# Shaping an antibody against the phosphocarrier protein HPr

The target is HPr from Betaproteobacteria, a small phosphocarrier protein. The site is a largely acidic surface spanning part of its sheet, the neighbouring loops and the edges of its helices. The binder is an antibody Fv.

Target sequence: MIKTKVTISNKLGLHARPSSKLAEVCSKFDAEIWIKNDRKKINAKNMMDILMLASGYKSQIEILIDGEDEQAAMKEIKILFTNRFGEES

Starting design: VH: EVQLVQSGAEVKKPGESLKISCKGSGYNLDDLRIGWVRQMPGKGLEWMGMINEELDVIRYSPSFQGQVTISADKSITTAYLQWSSLKASDTAMYYCARGRSSSSGDDDMPWGQGTLVTVSS VL: DIVMTQTPLSSPVTLGQPASISCRSSQSLDTRYRKSSLSWLQQRPGQPPRLLIYKASNRTSGVPDRFSGSGAGTDFTLKISRVEAEDVGVYYCMQHRGRTATFGGGTKVEIK

Backbone model:
Amino acid sequence: MIKTKVTISNKLGLHARPSSKLAEVCSKFDAEIWIKNDRKKINAKNMMDILMLASGYKSQIEILIDGEDEQAAMKEIKILFTNRFGEES
Amino acid sequence: EVQLVQSGAEVKKPGESLKISCKGSGYNLDDLRIGWVRQMPGKGLEWMGMINEELDVIRYSPSFQGQVTISADKSITTAYLQWSSLKASDTAMYYCARGRSSSSGDDDMPWGQGTLVTVSS
Amino acid sequence: DIVMTQTPLSSPVTLGQPASISCRSSQSLDTRYRKSSLSWLQQRPGQPPRLLIYKASNRTSGVPDRFSGSGAGTDFTLKISRVEAEDVGVYYCMQHRGRTATFGGGTKVEIK
Repeated sequence: MIKTKVTISNKLGLHARPSSKLAEVCSKFDAEIWIKNDRKKINAKNMMDILMLASGYKSQIEILIDGEDEQAAMKEIKILFTNRFGEES
Repeated sequence: EVQLVQSGAEVKKPGESLKISCKGSGYNLDDLRIGWVRQMPGKGLEWMGMINEELDVIRYSPSFQGQVTISADKSITTAYLQWSSLKASDTAMYYCARGRSSSSGDDDMPWGQGTLVTVSS
Repeated sequence: DIVMTQTPLSSPVTLGQPASISCRSSQSLDTRYRKSSLSWLQQRPGQPPRLLIYKASNRTSGVPDRFSGSGAGTDFTLKISRVEAEDVGVYYCMQHRGRTATFGGGTKVEIK
């Protein structure tokens, strides 16, 4: 199992478009993928669950990945955060 | 090395409740990921379900959904399998096994010694 | 659930001769990101199961070279090149793709 922390780098945070993209990427993998902040833990394969996390710019979230494809999942998920979900700011 | 030690054999009557345990030991236990397997007398292996306690994820085989409850206590590194009302058809050997961890490079799957449950009038 | 069909049900063999066990899944056990979510287990008489092979072809530490796994997709094979007395027992394939796992029905290997 992988536990990793990421900082939200896009200024609008996890609104509908990044949440949809994150759920789409996570759904490619068989691993269990869960995201938590200091209040909630949610299923990263469900867009609505990600939206309800309500995480904004510069907040830190923890990603929990468990399965035989967990390394590949971690790499693709981190690329999304590093690339700001394709948002310019 | 990881070892799994299960609770002792049980002789029960139909309608009684039961909770059996699977205690993990070893200095490299970084999560509690335990699967439960039933083996009826003279039969094959049946996957019942699993718990990953760190994730608060419990999965059941469709055949066992609603028939048993899987739980864990991370503070004592122990997983549980429990019945609210035993049936004679619950007579079986029950094994726990720890899932393989790809992040630790562990290529093994330790199994408990088994808990024999006998349910008869 | 993914159904696992295992053949033969019984494999009596002469000491030193090969044994071959087949396992077929109702769905592919491969994904774009990982291959062959299939394991082989051995259960010797009176013992818990133990893992022999993971990811279809990787031997667990301490498993002799006479055990080999192969296959992909829906068709998998466990071979024992030269059966020894200690190989007597029941062998199971197990899939663990997705949220649940399932076992094949088992193959009893015995000396004739």

Residues are numbered sequentially along each chain, rather than by an antibody numbering scheme. Every structure and change in binding here is computed, and none is measured.

## The light-chain loops at target D30 and E32

What does light-chain R99N do in CDR-L3?

Result: It is predicted to boost binding. The arginine has no lasting contact with the target, whereas the shorter asparagine rests against target E32. A compact polar group seems to fit here better than a long charged one, even beside an acid. This candidate becomes the running best.

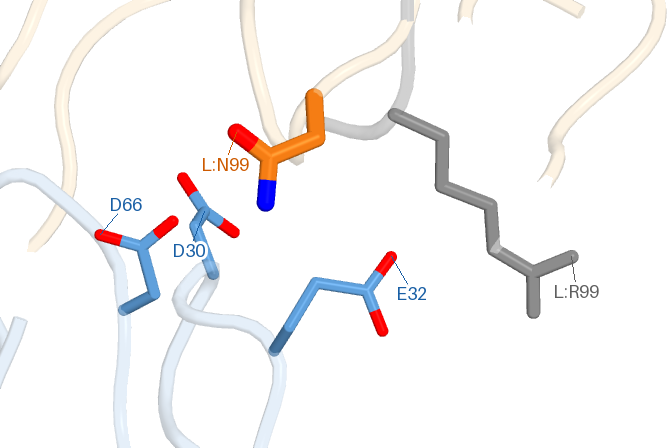
Light-chain R99N near target D30, E32 and D66, with the old side chain gray, the new one orange and target residues blue. Only one of the repeated predictions is pictured each time, with dashes for its possible hydrogen bonds; the text counts only contacts that most of the models share.

How does light-chain S37Y/G98R fare?

Result: Predicted binding is about the same, and neither edit is kept. In CDR-L1, the tyrosine trades serine's hydrogen bond to target E68 for one to target D30. In CDR-L3, the arginine forms a salt bridge with target D30 but also approaches the like charge of target K45. These gains and costs may cancel.

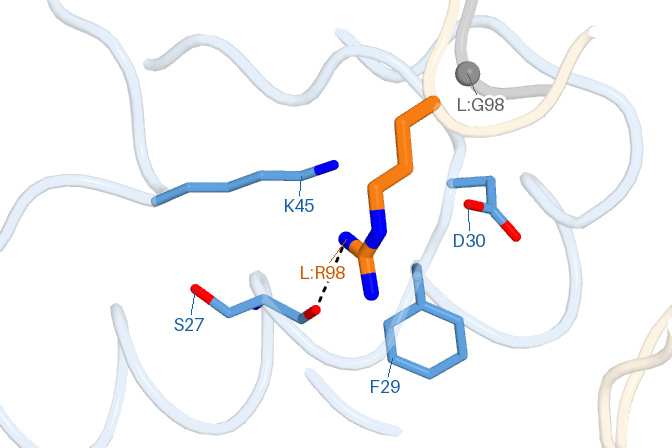
Light-chain G98R with target S27, F29, D30 and K45.

What about light-chain S37Y alone?

Result: The calculation disfavors it, so it is dropped. The ring packs against target D30 and E68, but serine's hydrogen bond is gone. Light-chain Y33 also loses its hold on target F29 and E76, and light-chain R34 its salt bridge to target D30. In this setting, the larger side chain appears to unsettle its own loop.

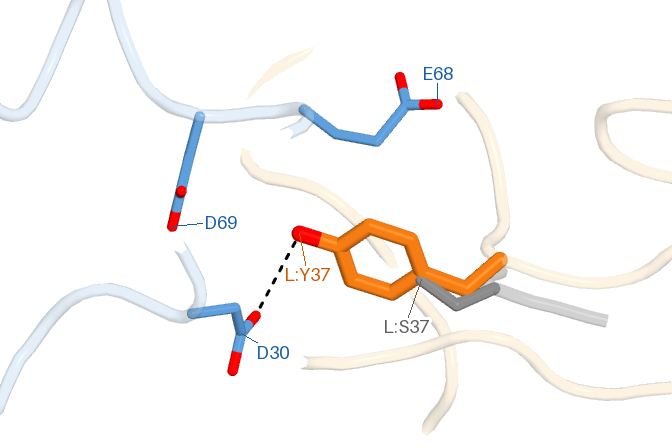
Light-chain S37Y with target D30, E68 and D69.

## The sheet face and the loop around target E68

What follows from heavy-chain L55Y with light-chain R32N/Y33W?

Result: This candidate is predicted to diminish binding greatly and is discarded. Beforehand, heavy-chain L55 in CDR-H2 lies against target M1, E32, L64 and D66. Light-chain Y33 hydrogen-bonds to target E76, and light-chain R32 sits near the like charge of target K28. The edited antibody cannot be placed reliably, so crowding by the larger rings is only a guess.

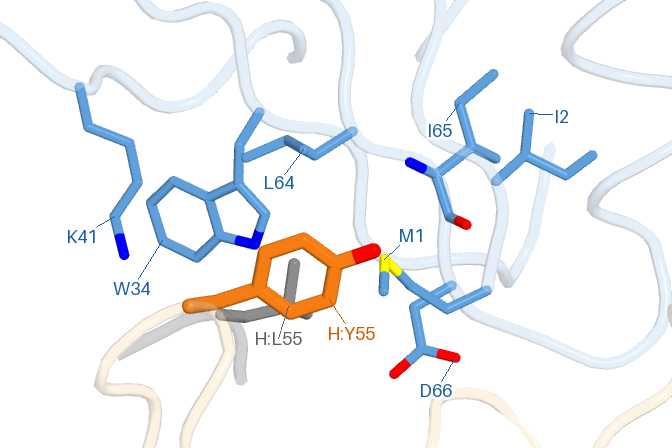
Heavy-chain L55Y with target M1, W34, K41, L64 and D66.

How does heavy-chain S102R with light-chain R34K/S37R compare?

Result: It is disfavored by the calculation, and the running best stands. Light-chain R37 forms salt bridges with target D30 and E68, but light-chain position 34 lets go of both. In CDR-H3, heavy-chain R102 loses serine's hydrogen bond to the backbone of target G67. New charge pairs apparently do not make up for the contacts given up.

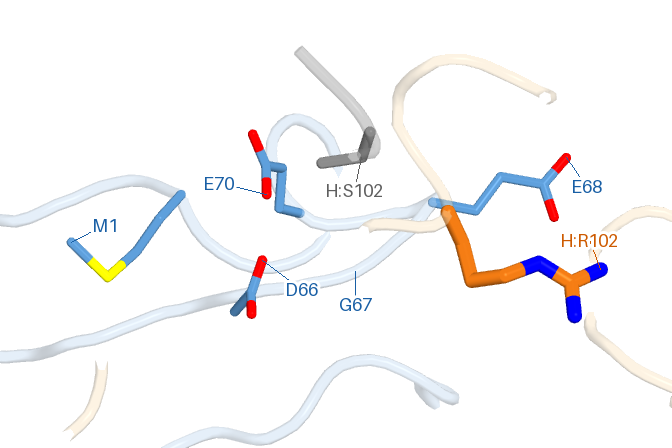
Heavy-chain S102R with target G67, E68 and E70.

What is the effect of heavy-chain N52S/E54F/S102G?

Result: The calculation is roughly indifferent, so the edits are left behind. Heavy-chain F54 exchanges glutamate's salt bridge to target K3 for broader packing that reaches target I2, L64 and D66. Heavy-chain S52 loses asparagine's hydrogen bond to target D66, while the backbone of heavy-chain G102 gains one. The tie could hide opposing effects.

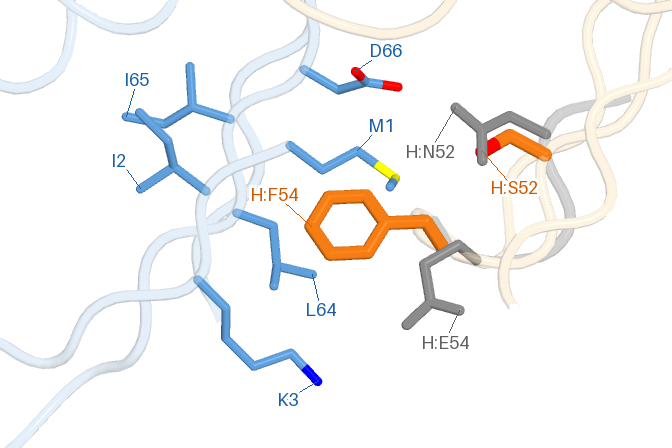
Heavy-chain N52S/E54F with target M1, I2, K3, L64 and D66.

What happens with heavy-chain D56W/S103V and light-chain R97Y?

Result: Together they are predicted to diminish binding, and none is kept. Light-chain Y97 forfeits arginine's salt bridge to target D30. Heavy-chain W56 bonds to target K41 through its backbone, which needs no large ring, and heavy-chain V103 finds no stable partner. Hydrogen bonds to target G67 and E68 also disappear, suggesting that polar contacts are lost for little return.

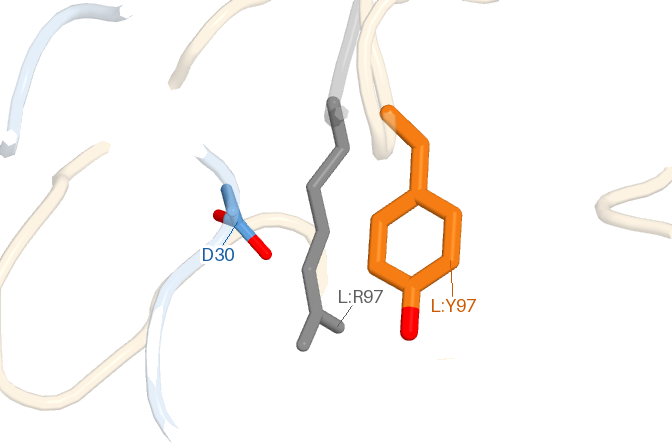
Light-chain R97Y beside target D30.

Where does heavy-chain E54F with light-chain R34V lead?

Result: The pair is favored by the calculation and joins the running best. The phenylalanine packs against target M1 and D66, giving up the salt bridge to target K3. The valine gives up arginine's bridge to target D30 and lies against target E68 and D69, while light-chain K55 gains a bridge to target E68. Better packing and less negative charge near target D66 may both help, but neither edit is tested alone.

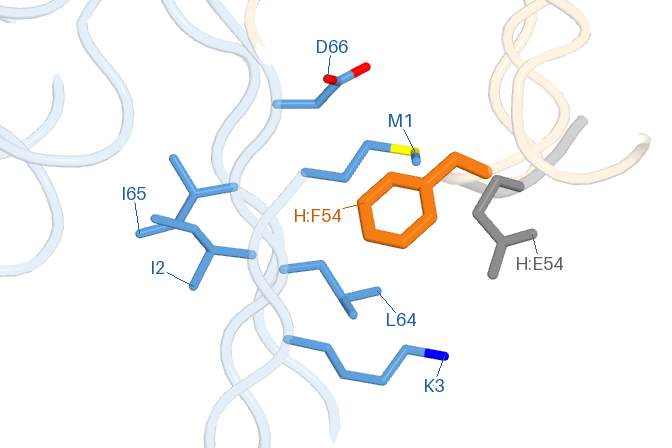
Heavy-chain E54F with target M1, K3, L64 and D66.

## CDR-L3, CDR-H3 and their neighbours

What does light-chain R97Y do by itself?

Result: It is predicted to diminish binding and is rejected. Tyrosine still touches target D30 but cannot form arginine's salt bridge, and a new backbone hydrogen bond from light-chain G98 does not compensate. This isolated edit points to the value of a positive charge here.

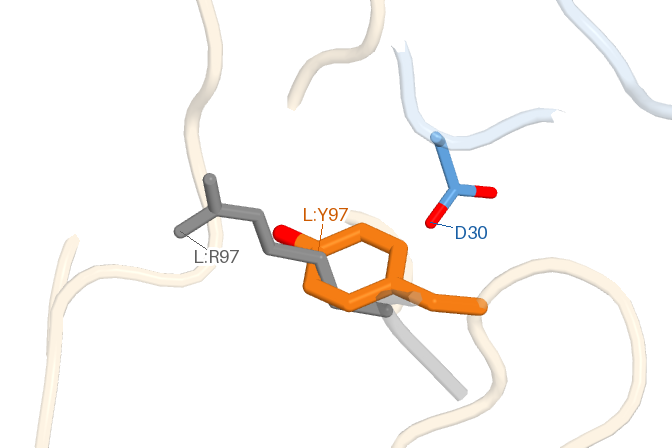
Light-chain R97Y with target D30.

How does heavy-chain D56S/S102G turn out?

Result: Predicted binding hardly moves, and the running best stays. Heavy-chain position 56 keeps its hydrogen bond to target K41, as a backbone contact can. Glycine loses serine's hydrogen bonds to target G67 and E70, and the contacts do not explain why that costs so little.

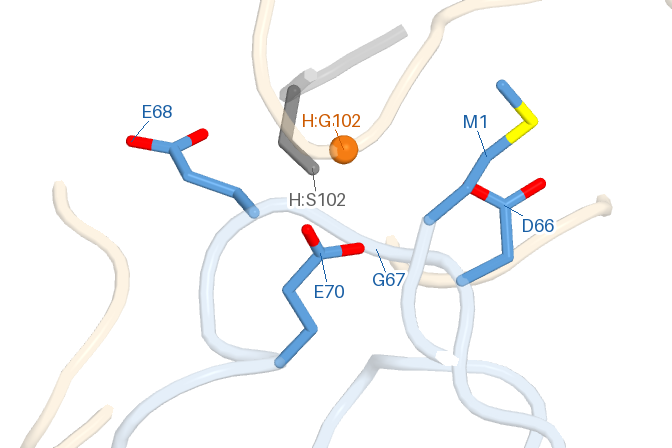
Heavy-chain S102G with target D66, G67, E68 and E70.

And light-chain G98R on its own?

Result: The calculation neither favors nor disfavors it, and it is set aside. Glycine only grazes target D30, while arginine hydrogen-bonds to it through the backbone. The added charge finds no partner, which may explain the tie.

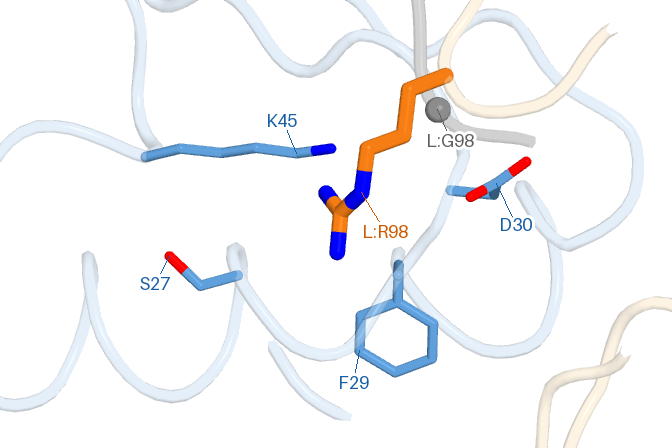
Light-chain G98R near target S27, D30 and K45.

What comes of heavy-chain G105P/D107Y with light-chain T31N?

Result: Binding is predicted to be essentially unchanged, so the candidate is passed over. Neither CDR-H3 position engages the target consistently, before or after. Light-chain N31 adds a hydrogen bond to target D30, perhaps merely replacing one that the acid would make with water.

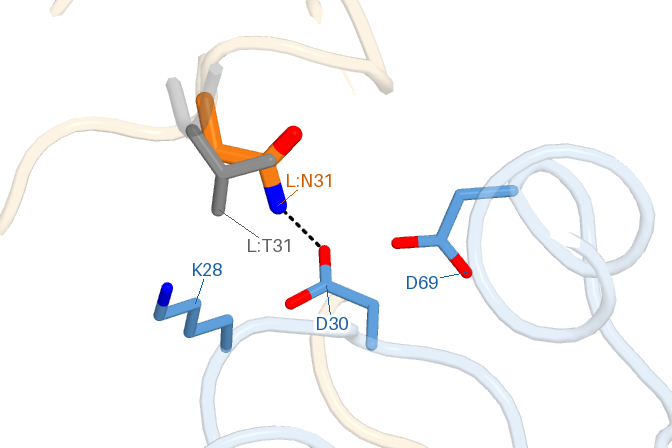
Light-chain T31N with target K28, D30 and D69.

## CDR-H2 and the light chain across target D66, E68 and D30

How does heavy-chain N52H with light-chain S37Y/G98R fare?

Result: The combination is predicted to boost binding and becomes the running best. Histidine keeps the hydrogen bond to target D66 and adds packing against it, while heavy-chain D30 gains a salt bridge to target K3. Light-chain Y37 settles against target D30 and E68, and the backbone of light-chain R98 bonds to target D30.

By this stage light-chain S37 has no hydrogen bond left to lose, which may make tyrosine easier to accept. The histidine is a plausible contributor too, but no candidate isolates it.

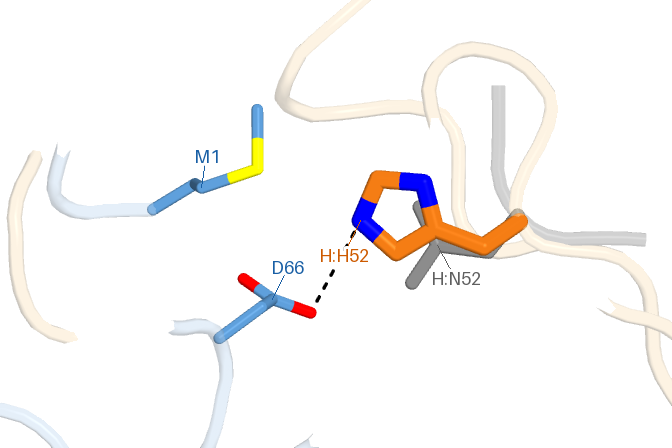
Heavy-chain N52H with target M1 and D66.

What do heavy-chain H52S and light-chain R98N do together?

Result: The calculation strongly disfavors them, and both are dropped. Serine scarcely reaches target D66, losing histidine's hydrogen bond and packing, and heavy-chain D30 parts from target M1 and K3. Light-chain N98 preserves the backbone bond to target D30. The lost contacts suggest the heavy-chain edit matters more, though the two are not separated.

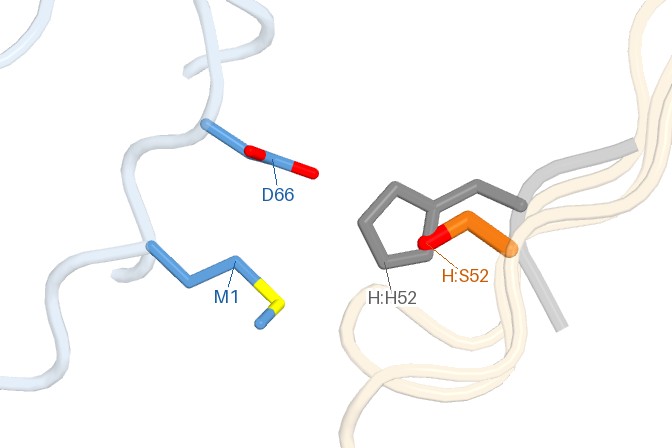
Heavy-chain H52S with target M1 and D66.

What is the effect of heavy-chain I58T with light-chain H96N?

Result: The candidate is about level in predicted binding and is not adopted. Heavy-chain position 58 has no persistent target contact in either form. Light-chain N96 loses histidine's hydrogen bond to target E68, possibly offset by new contacts from light-chain R98 to target S27 and D30.

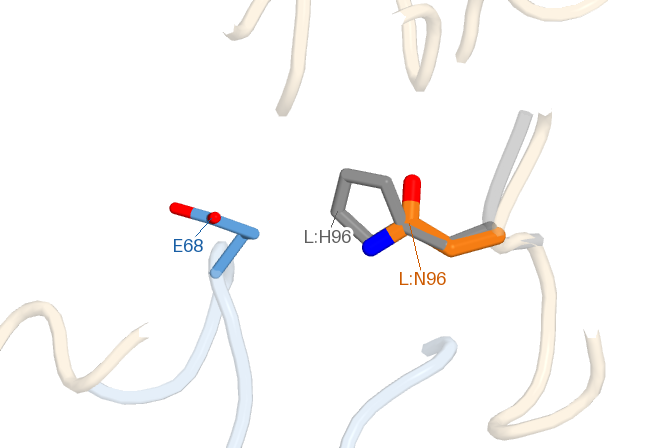
Light-chain H96N beside target E68.

What happens with heavy-chain D30T/H52S and light-chain R98N?

Result: These edits are predicted to diminish binding, so the running best holds. In CDR-H1, threonine lacks aspartate's contacts with target M1 and K3. Serine again falls short of target D66, while asparagine keeps the backbone bond to target D30. The setback is smaller than without heavy-chain D30T, a difference the contacts leave unexplained.

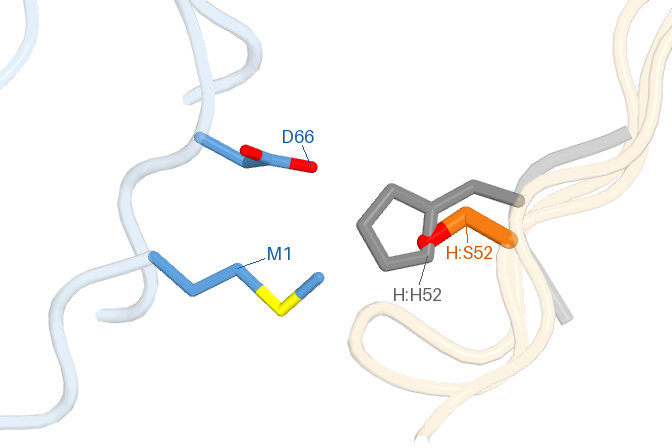
Heavy-chain H52S near target M1 and D66.

## The whole interface

The best design overall carries heavy-chain N52H/E54F and light-chain R34V/S37Y/G98R/R99N. The calculation strongly favors it over the start, with moderate confidence in the modelled interface.

Final design: VH: EVQLVQSGAEVKKPGESLKISCKGSGYNLDDLRIGWVRQMPGKGLEWMGMIHEFLDVIRYSPSFQGQVTISADKSITTAYLQWSSLKASDTAMYYCARGRSSSSGDDDMPWGQGTLVTVSS VL: DIVMTQTPLSSPVTLGQPASISCRSSQSLDTRYVKSYLSWLQQRPGQPPRLLIYKASNRTSGVPDRFSGSGAGTDFTLKISRVEAEDVGVYYCMQHRRNTATFGGGTKVEIK

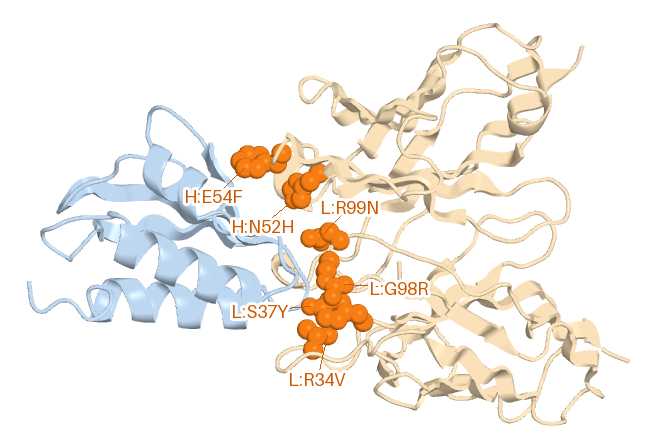
The final complex, with the target pale blue, the binder pale orange and side chains that differ from the start as orange spheres.

On the target's sheet, the predictions favor hydrophobic packing bordered by polar contacts. Heavy-chain F54, L55 and V57 cover target M1, W34 and L64. Beside them, heavy-chain H52 both packs against and hydrogen-bonds to target D66.

At the target's acids, they favor well-placed positive charges. The clearest case is light-chain R97 at target D30. Heavy-chain R33, R59 and R100 pair with target D66, E32 and E68 respectively, though no edit tests them. Elsewhere fit seems to count for more than charge: the favored design has a short polar side chain at light-chain position 99 and a small hydrophobic one at 34. Light-chain Y33 provides a ring and a hydrogen bond at the helix edge, while light-chain Y37 is favored only in combination.

The predictions argue against replacing light-chain R97 with tyrosine, against pairing heavy-chain H52S with light-chain R98N, and against combining heavy-chain L55Y with light-chain R32N/Y33W. They also give no support to adding arginines simply because the target is acidic.